Mutating a minibinder against Protein takeout

The target was Protein takeout from Thripinae.

Target sequence: MKGKYRVNGKVLVLPIQGEGDCELRLENATGLFDVNARYLKNGGEKYAEVTDFRVEFNTTRLRMRFDNLFNGNAELSTQMNKFLNDNWVDILQELKPGVLEAFGGAFKEIANRIFLKVPFDKLFLP

Starting binder sequence: DNDDDFEVEVKVTVSLDKDDKTVSVRVEFTIKGDDDSFELFLLLGLTALGTIPIAFKYMENGDDDEEQEEQAEEEAQEIINAAIELFKELN

This is the structural model for those sequences.
């Protein structure tokens, strides 16, 4: 996954600052989605409501590259990228709970914006 | 030298509860390799949402027995497999 990033704060206890291009790679990802839904009636129509969307994942390796850390200071940027990749397990452990909650909430929100407005008989036809 | 080195395994479990009028779908996945993992993750999440109407279809059509759950799982699995195959063709 390639993208843009902006960060100004701390990771694990070290200051990190930068803005630019990044690349993230997950090797051998595993995980699951648990989706719970209930049936509703409204106005003579039947609707689905997603009540919970739980996300979990793991990976055997996270690899990270952040360009232009510390306003392009090459030594600090190289050392921070090495630190991030050397300590990828701790970094993933720190960030994962918030990321999983955000993905679960986003999927649930997307689903319910559709499911609660369209009767479920009309969502997918046989 | 190998263009298609990644592999995806998906298992779908469907639980129907006609008395509580609820359904549960679990999609378990394994992506072997490091190609396009985030895009596939998003595809799998969206496709899992698409299986919810299928689960309710089977709950309405019959009793809350194992046959209805197995049929829902089979159809959901087919849809997810088709989405994965389309993803592979486009990449």
């Amino acid at each position: 996954m390639k993208g843009k990033y902006r960060v100004n704060g701390k990771v694990l206890v070290l200051p990190i600052q930068g803005e630019g291009d990044c690349e993230l790679r997950l090797e051998n990802a595993t995980g699951l989605f648990d989706v719970n839904a209930r049936y509703l009636k409204n106005g003579g129509e039947k609707y689905a409501e997603v009540t919970d969307f739980r996300v979990e994942f793991n990976t055997t390796r996270l690899r990270m590259r952040f360009d232009n850390l510390f306003n392009g200071n090459a030594e600090l940027s190289t050392q921070m990228n090495k630190f991030l990749n050397d300590n990828w397990v701790d970094i993933l452990q720190e960030l994962k709970p918030g990321v999983l909650e955000a993905f679960g909430g986003a999927f649930k929100e997307i689903a319910n914006r559709i499911f609660l407005k369209v009767p479920f008989d009309k969502l997918f036809l046989p | 030298d190998n263009d298609d080195d990644f592999e995806v395994e998906v298992k779908v479990t469907v639980s129907l509860d006609k008395d509580d009028k609820t359904v549960s779908v679990r999609v378990e996945f394994t992506i072997k390799g490091d190609d396009d993992s985030f895009e596939l993750f998003l595809l799998l999440g969206l496709t899992a949402l698409g299986t919810i109407p299928i689960a309710f279809k089977y709950m309405e059509n019959g009793d809350d027995d194992e046959e209805q759950e197995e049929q829902a799982e089979e159809e959901a699995q087919e849809i997810i497999n088709a989405a994965i195959e389309l993803f592979k063709e486009l990449n």

All structures and binding effects described here were computed predictions, and none was measured.

Trial 1 made G45Y/F56N in the binder's first helix. Gly45 had grazed target Phe33, Phe53 and Phe107, while Phe56 lay against target Ala37, Arg38, Tyr39, Ala48 and Phe120. With both in place, the binder was predicted to underperform its parent, the best design so far. Tyr45 packed against the phenylalanines, but Asn56 kept only faint contacts, suggesting that the lost ring outweighed any gain.

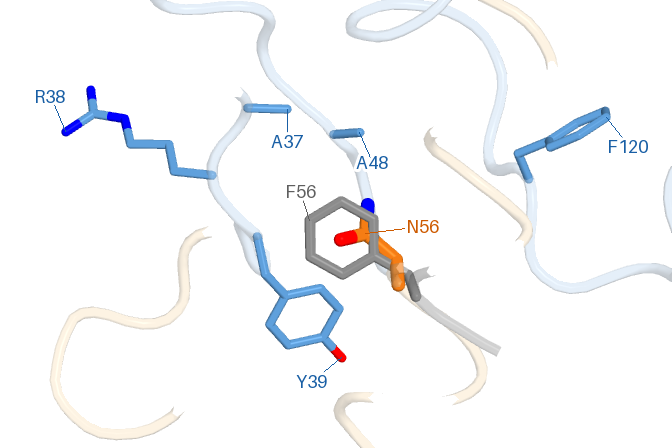
F56N, with the old side chain gray, the new one orange, and target residues including Tyr39 and Phe120 blue. Dashes in these pictures mark polar contacts in a single prediction; the text follows the consensus of the predictions, so the two can differ.

Trial 2 made E28K/L42E. Binder Glu28, on the second strand, had skimmed target Gly31 and Leu32, and Leu42, on the first helix, had skimmed target Phe107. Predicted binding was on par with the parent, which was kept. Both replacements stayed peripheral, probably explaining why their charges were tolerated.

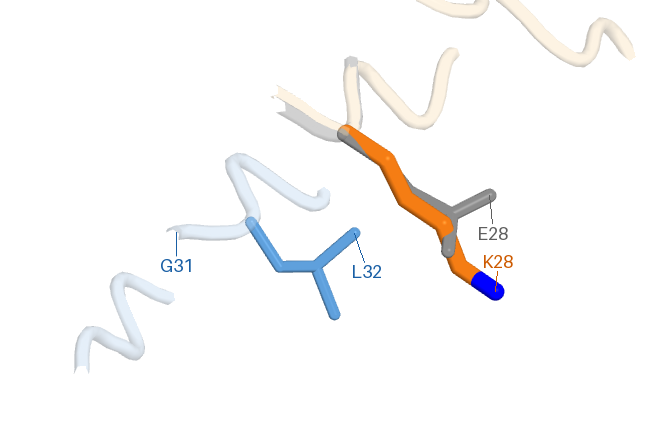
E28K beside target Gly31 and Leu32.

Trial 3 made F38I/G45D in the first helix, where Phe38 had rested on target Met1 and Gly45 faced the target's phenylalanine cluster. Predicted affinity fell sharply. No reliable bound structure emerged, so contacts could not explain why, though burying an aspartate among aromatic rings is usually costly.

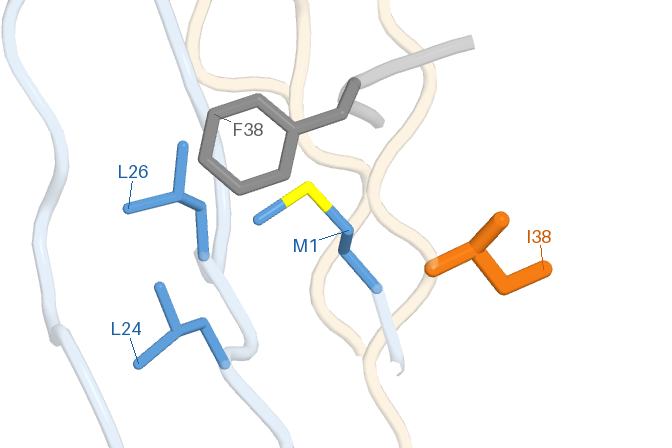
F38I laid onto the parent's pose, near target Met1, Leu24 and Leu26.

Trial 4 made F29R/T30A/L42Y. On the binder's strand, Phe29 had lain along target Thr30 through Phe33, bonding to the Gly31 backbone, and binder Thr30 had met target Thr30. Binder Leu42 had grazed target Phe107. The mutations left a far weaker predicted binder, with no trustworthy placement. Exchanging a well-packed ring for charged arginine was a plausible cause, but was not tested alone.

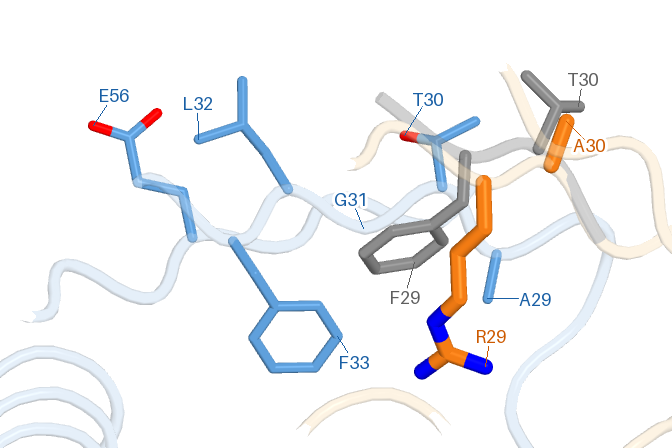
F29R/T30A beside target Ala29 through Phe33.

Trial 5 made T30S/S37Q/L49I. Binder Thr30 had met target Thr30; in the first helix, Ser37 had scarcely reached target Leu26, and Leu49 had pressed against target Phe53, Phe107 and Ala111. This design was predicted to outbind the parent and replaced it. Ser30 made lighter contact, but Gln37 packed against target Leu26 and hydrogen-bonded to the backbone of Asn28 and Ala29. Ile49 added target Ile110 and Phe115 to its neighbors. Glutamine's longer reach and isoleucine's different branching may both have helped.

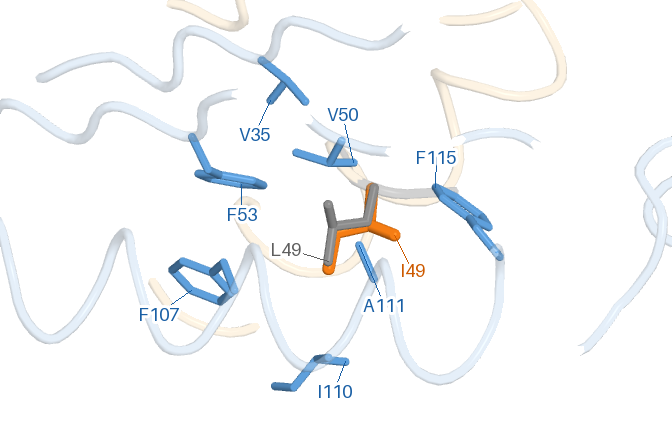
L49I among target Phe53, Phe107, Ile110, Ala111 and Phe115.

Trial 6 made V23M/L44I. On the binder's strand, Val23 had met target Ala37 through packing and backbone bonding, while helical Leu44 touched target Phe33. The prediction came out level with the parent, which stayed. Both replacements preserved those contacts, suggesting some latitude in hydrophobic shape.

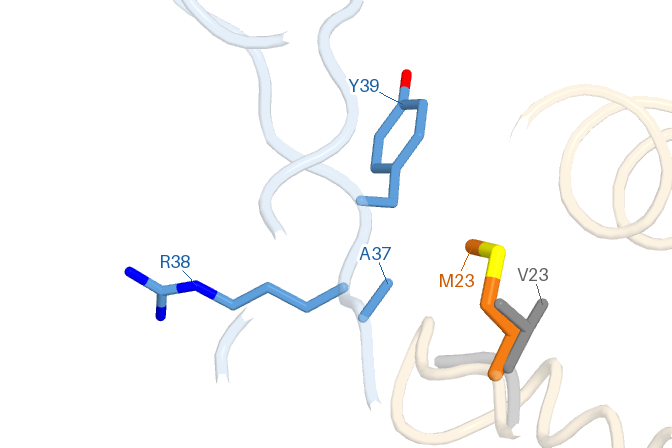
V23M beside target Ala37, Arg38 and Tyr39.

Trial 7 made K21A/L42F/I52G. Binder Lys21, on the strand, had paired with target Tyr39. In the helix, Leu42 had brushed target Phe103 and Phe107, and Ile52 had nestled against target Val35, Ala37 and Phe115. Computed affinity dropped steeply. Ala21 kept its contacts and Phe42 packed more closely, but Gly52 made no lasting contact. Glycine probably left a hydrophobic gap and may also have destabilized the helix.

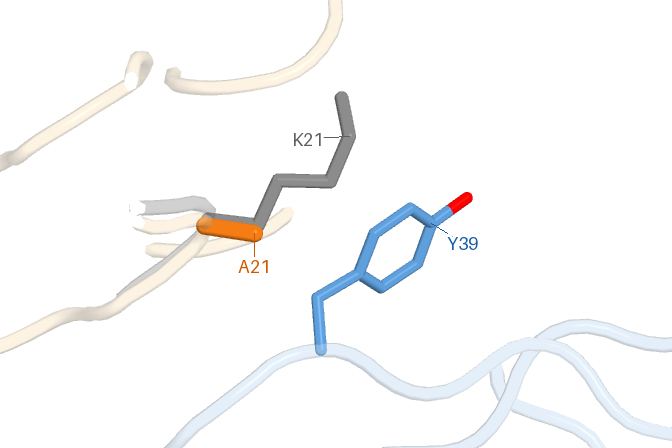
K21A beside target Tyr39.

Trial 8 made V23I/E28K/E60D. Binder Val23 had paired with target Ala37, and Glu28 had skimmed target Gly31 and Leu32. Glu60, in the first helix, had touched target Phe120, hydrogen-bonded to Tyr39 and formed a salt bridge with Lys46. The mutations left an equally good predicted binder and were not kept. The strand contacts persisted, while the shorter Asp60 retained only the hydrogen bond, so the salt bridge seemed dispensable.

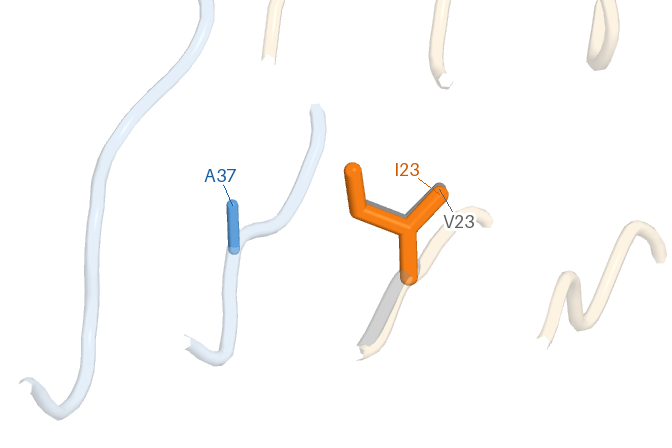
V23I beside target Ala37.

Trial 9 made V27L/E28D/K57G. Binder Val27 had packed against target Phe33 and paired with its backbone, Glu28 had sat near target Leu32, and helical Lys57 had leaned on target Phe124. With these changes, the binder was predicted to fall far short of the parent. Its placement was too uncertain to read contacts from. Each replacement generally favors its strand or helix less than the original, which may have mattered.

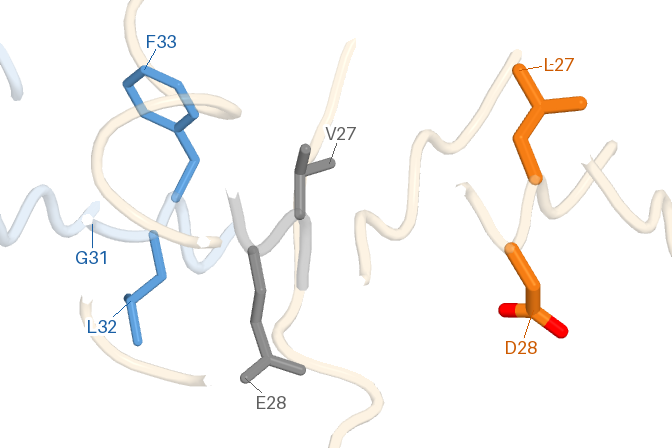
V27L/E28D laid onto the parent's pose, beside target Gly31, Leu32 and Phe33.

Trial 10 made L42E/K57R in the first helix. Leu42 had lightly touched target Phe103 and Phe107, and Lys57 had rested on target Phe124. The binder was predicted to be tighter and became the parent. Glu42 only grazed target Phe107, and Arg57 target Phe120 and Phe124, so their contacts did not explain the gain. Binder Phe38 exchanged target Phe103 for Leu24 and Leu26, possibly an indirect benefit.

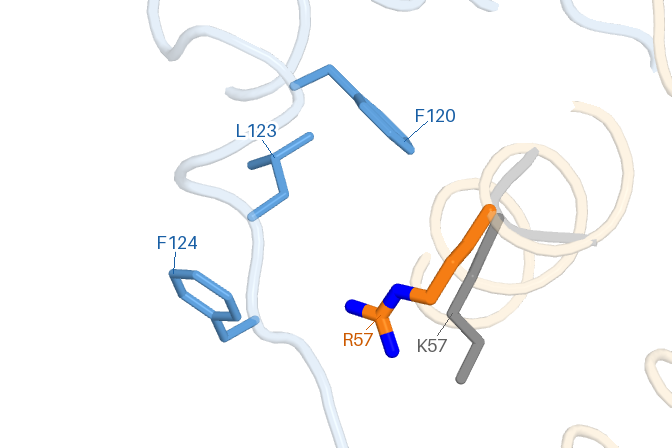
K57R near target Phe120, Leu123 and Phe124.

Trial 11 made I79L/A83S in the binder's second helix, where neither residue had consistently touched the target. Predicted affinity was maintained, and the parent stayed. The replacements also made no lasting contact, consistent with positions outside the interface.

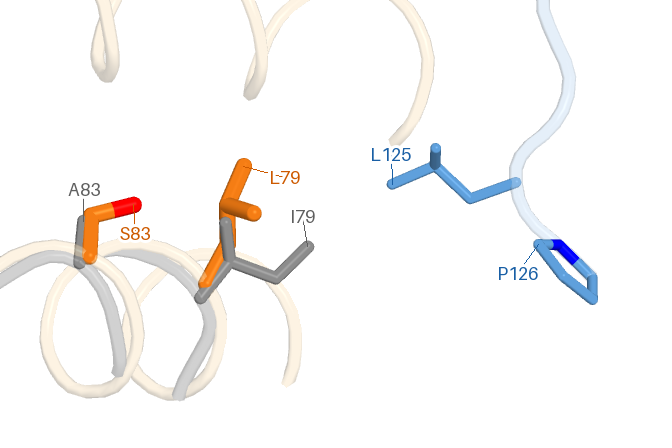
I79L/A83S with target Leu125 and Pro126.

Trial 12 made V23K/I52V/P53G. Binder Val23 had paired with target Ala37, Ile52 had contacted target Val35, Ala37 and Phe115, and neighboring Pro53 had sat against target Phe115 and Leu123. The mutations left a weaker predicted binder. Lys23 kept the backbone pairing, but Val52 lost target Ala37 and Gly53 made only glancing contacts. Thinner hydrophobic packing was a likely cause.

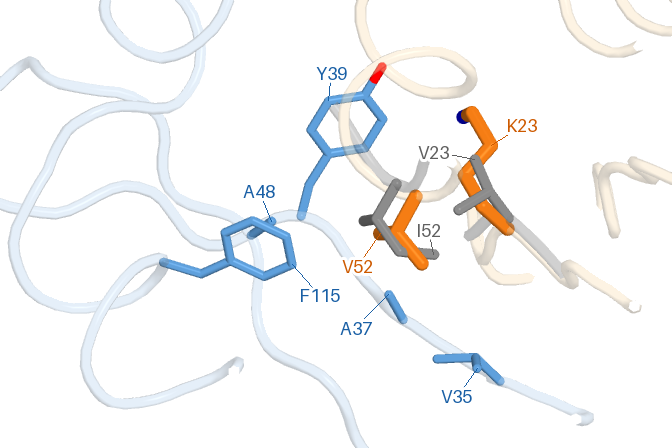
I52V/V23K near target Val35, Ala37, Tyr39 and Phe115.

Trial 13 made R26T/M59F. On the binder's strand, Arg26 had formed a salt bridge with target Asp34, despite lying near positively charged target Arg54. Helical Met59 had brushed target Tyr39. With this pair, the binder was predicted to underperform the parent. Thr26 hydrogen-bonded to target Asp34 and Phe59 remained marginal, pointing tentatively to the loss of arginine's charge pairing and packing.

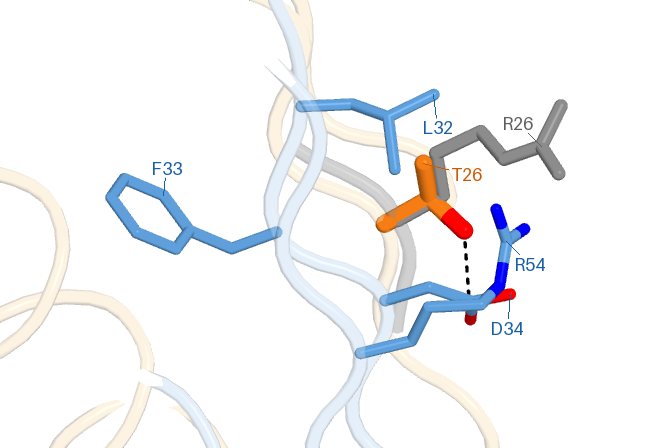
R26T near target Asp34 and Arg54.

Trial 14 made I52V/I79L. Binder Ile52 had packed against target Val35, Ala37 and Phe115, while Ile79 had no stable target contact. Modelled binding was about equal to that of the parent, which was retained. Val52 again lost target Ala37, apparently at little cost, shifting suspicion in trial 12 toward P53G or V23K.

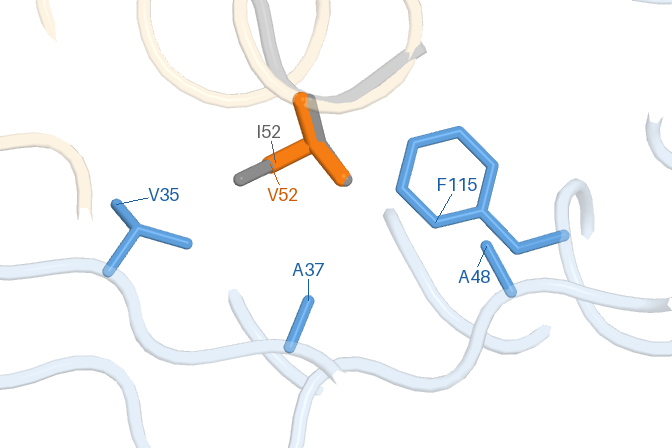
I52V among target Val35, Ala37, Ala48 and Phe115.

Trial 15 made V25I/E28R/E60F. Binder Val25 had paired with the backbone of target Val35, Glu28 had skimmed target Gly31 and Leu32, and Glu60 had engaged target Tyr39 and Lys46. Computed affinity held steady, and the parent was unchanged. Ile25 kept the pairing, Arg28 lay against target Leu32, and Phe60 met target Tyr39 and Phe120. New packing may have offset the lost polar bonds.

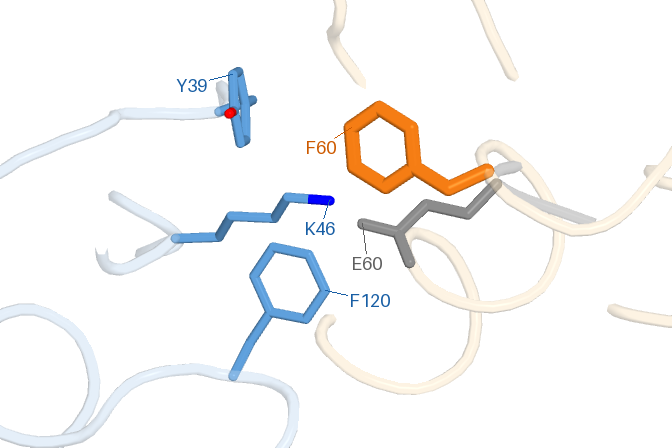
E60F near target Tyr39, Lys46 and Phe120.

Trial 16 made V25I/D34I/F41K. Binder Val25 had paired with target Val35, and binder Asp34, in a loop, had touched the similarly charged target Glu27. Helical Phe41 had sat among target Phe33, Val55, Phe103 and Phe107. The mutations left the binder weaker in prediction. Ile25 kept its pairing and Ile34 met target Arg25, but Lys41 made only faint contacts, and binder Gln37 lost its packing and hydrogen bonds. Since V25I had been tolerated, a charge facing the aromatic cluster was the likeliest cause, although D34I could have contributed.

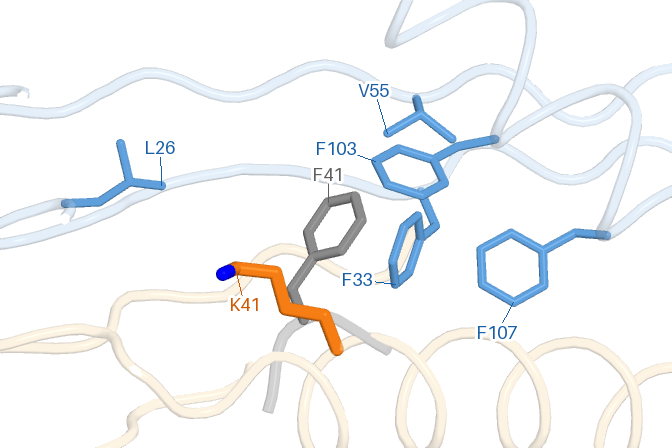
F41K among target Phe33, Val55, Phe103 and Phe107.

The best design came from trial 10. It carried T30S/S37Q/L42E/L49I/K57R and was predicted to bind far better than the starting design.

Final binder sequence: DNDDDFEVEVKVTVSLDKDDKTVSVRVEFSIKGDDDQFELFELLGLTAIGTIPIAFRYMENGDDDEEQEEQAEEEAQEIINAAIELFKELN

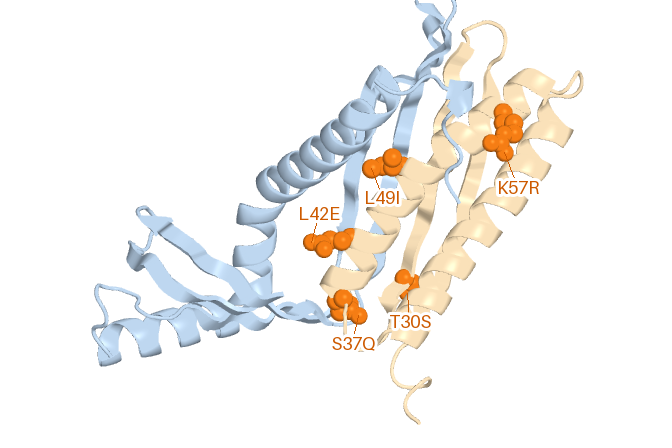
The final complex, with the target pale blue, the binder pale orange and side chains that differ from the start as orange spheres.

Overall, the predictions favored a binder strand whose odd-numbered residues from 21 to 31 paired with the target backbone from Tyr39 to Ala29. Along that strand, they supported keeping aromatic Phe29, strand-forming Val27, and Arg26 opposite target Asp34. In the first helix, they favored aromatic Phe38, Phe41 and Phe56, branched hydrophobic residues at 49 and 52, and Pro53 against the target's nonpolar surface, with Gln37 reaching the target backbone. Glu42 and Arg57 were favored together for unclear reasons, while binder positions 28 and 60 accepted varied chemistry.

The predictions disfavored charges at binder positions 29, 41 and 45, glycine at 52, 53 or 57, and a small polar residue at 56. Because the mutations came in groups, each of these single-position preferences remained an inference.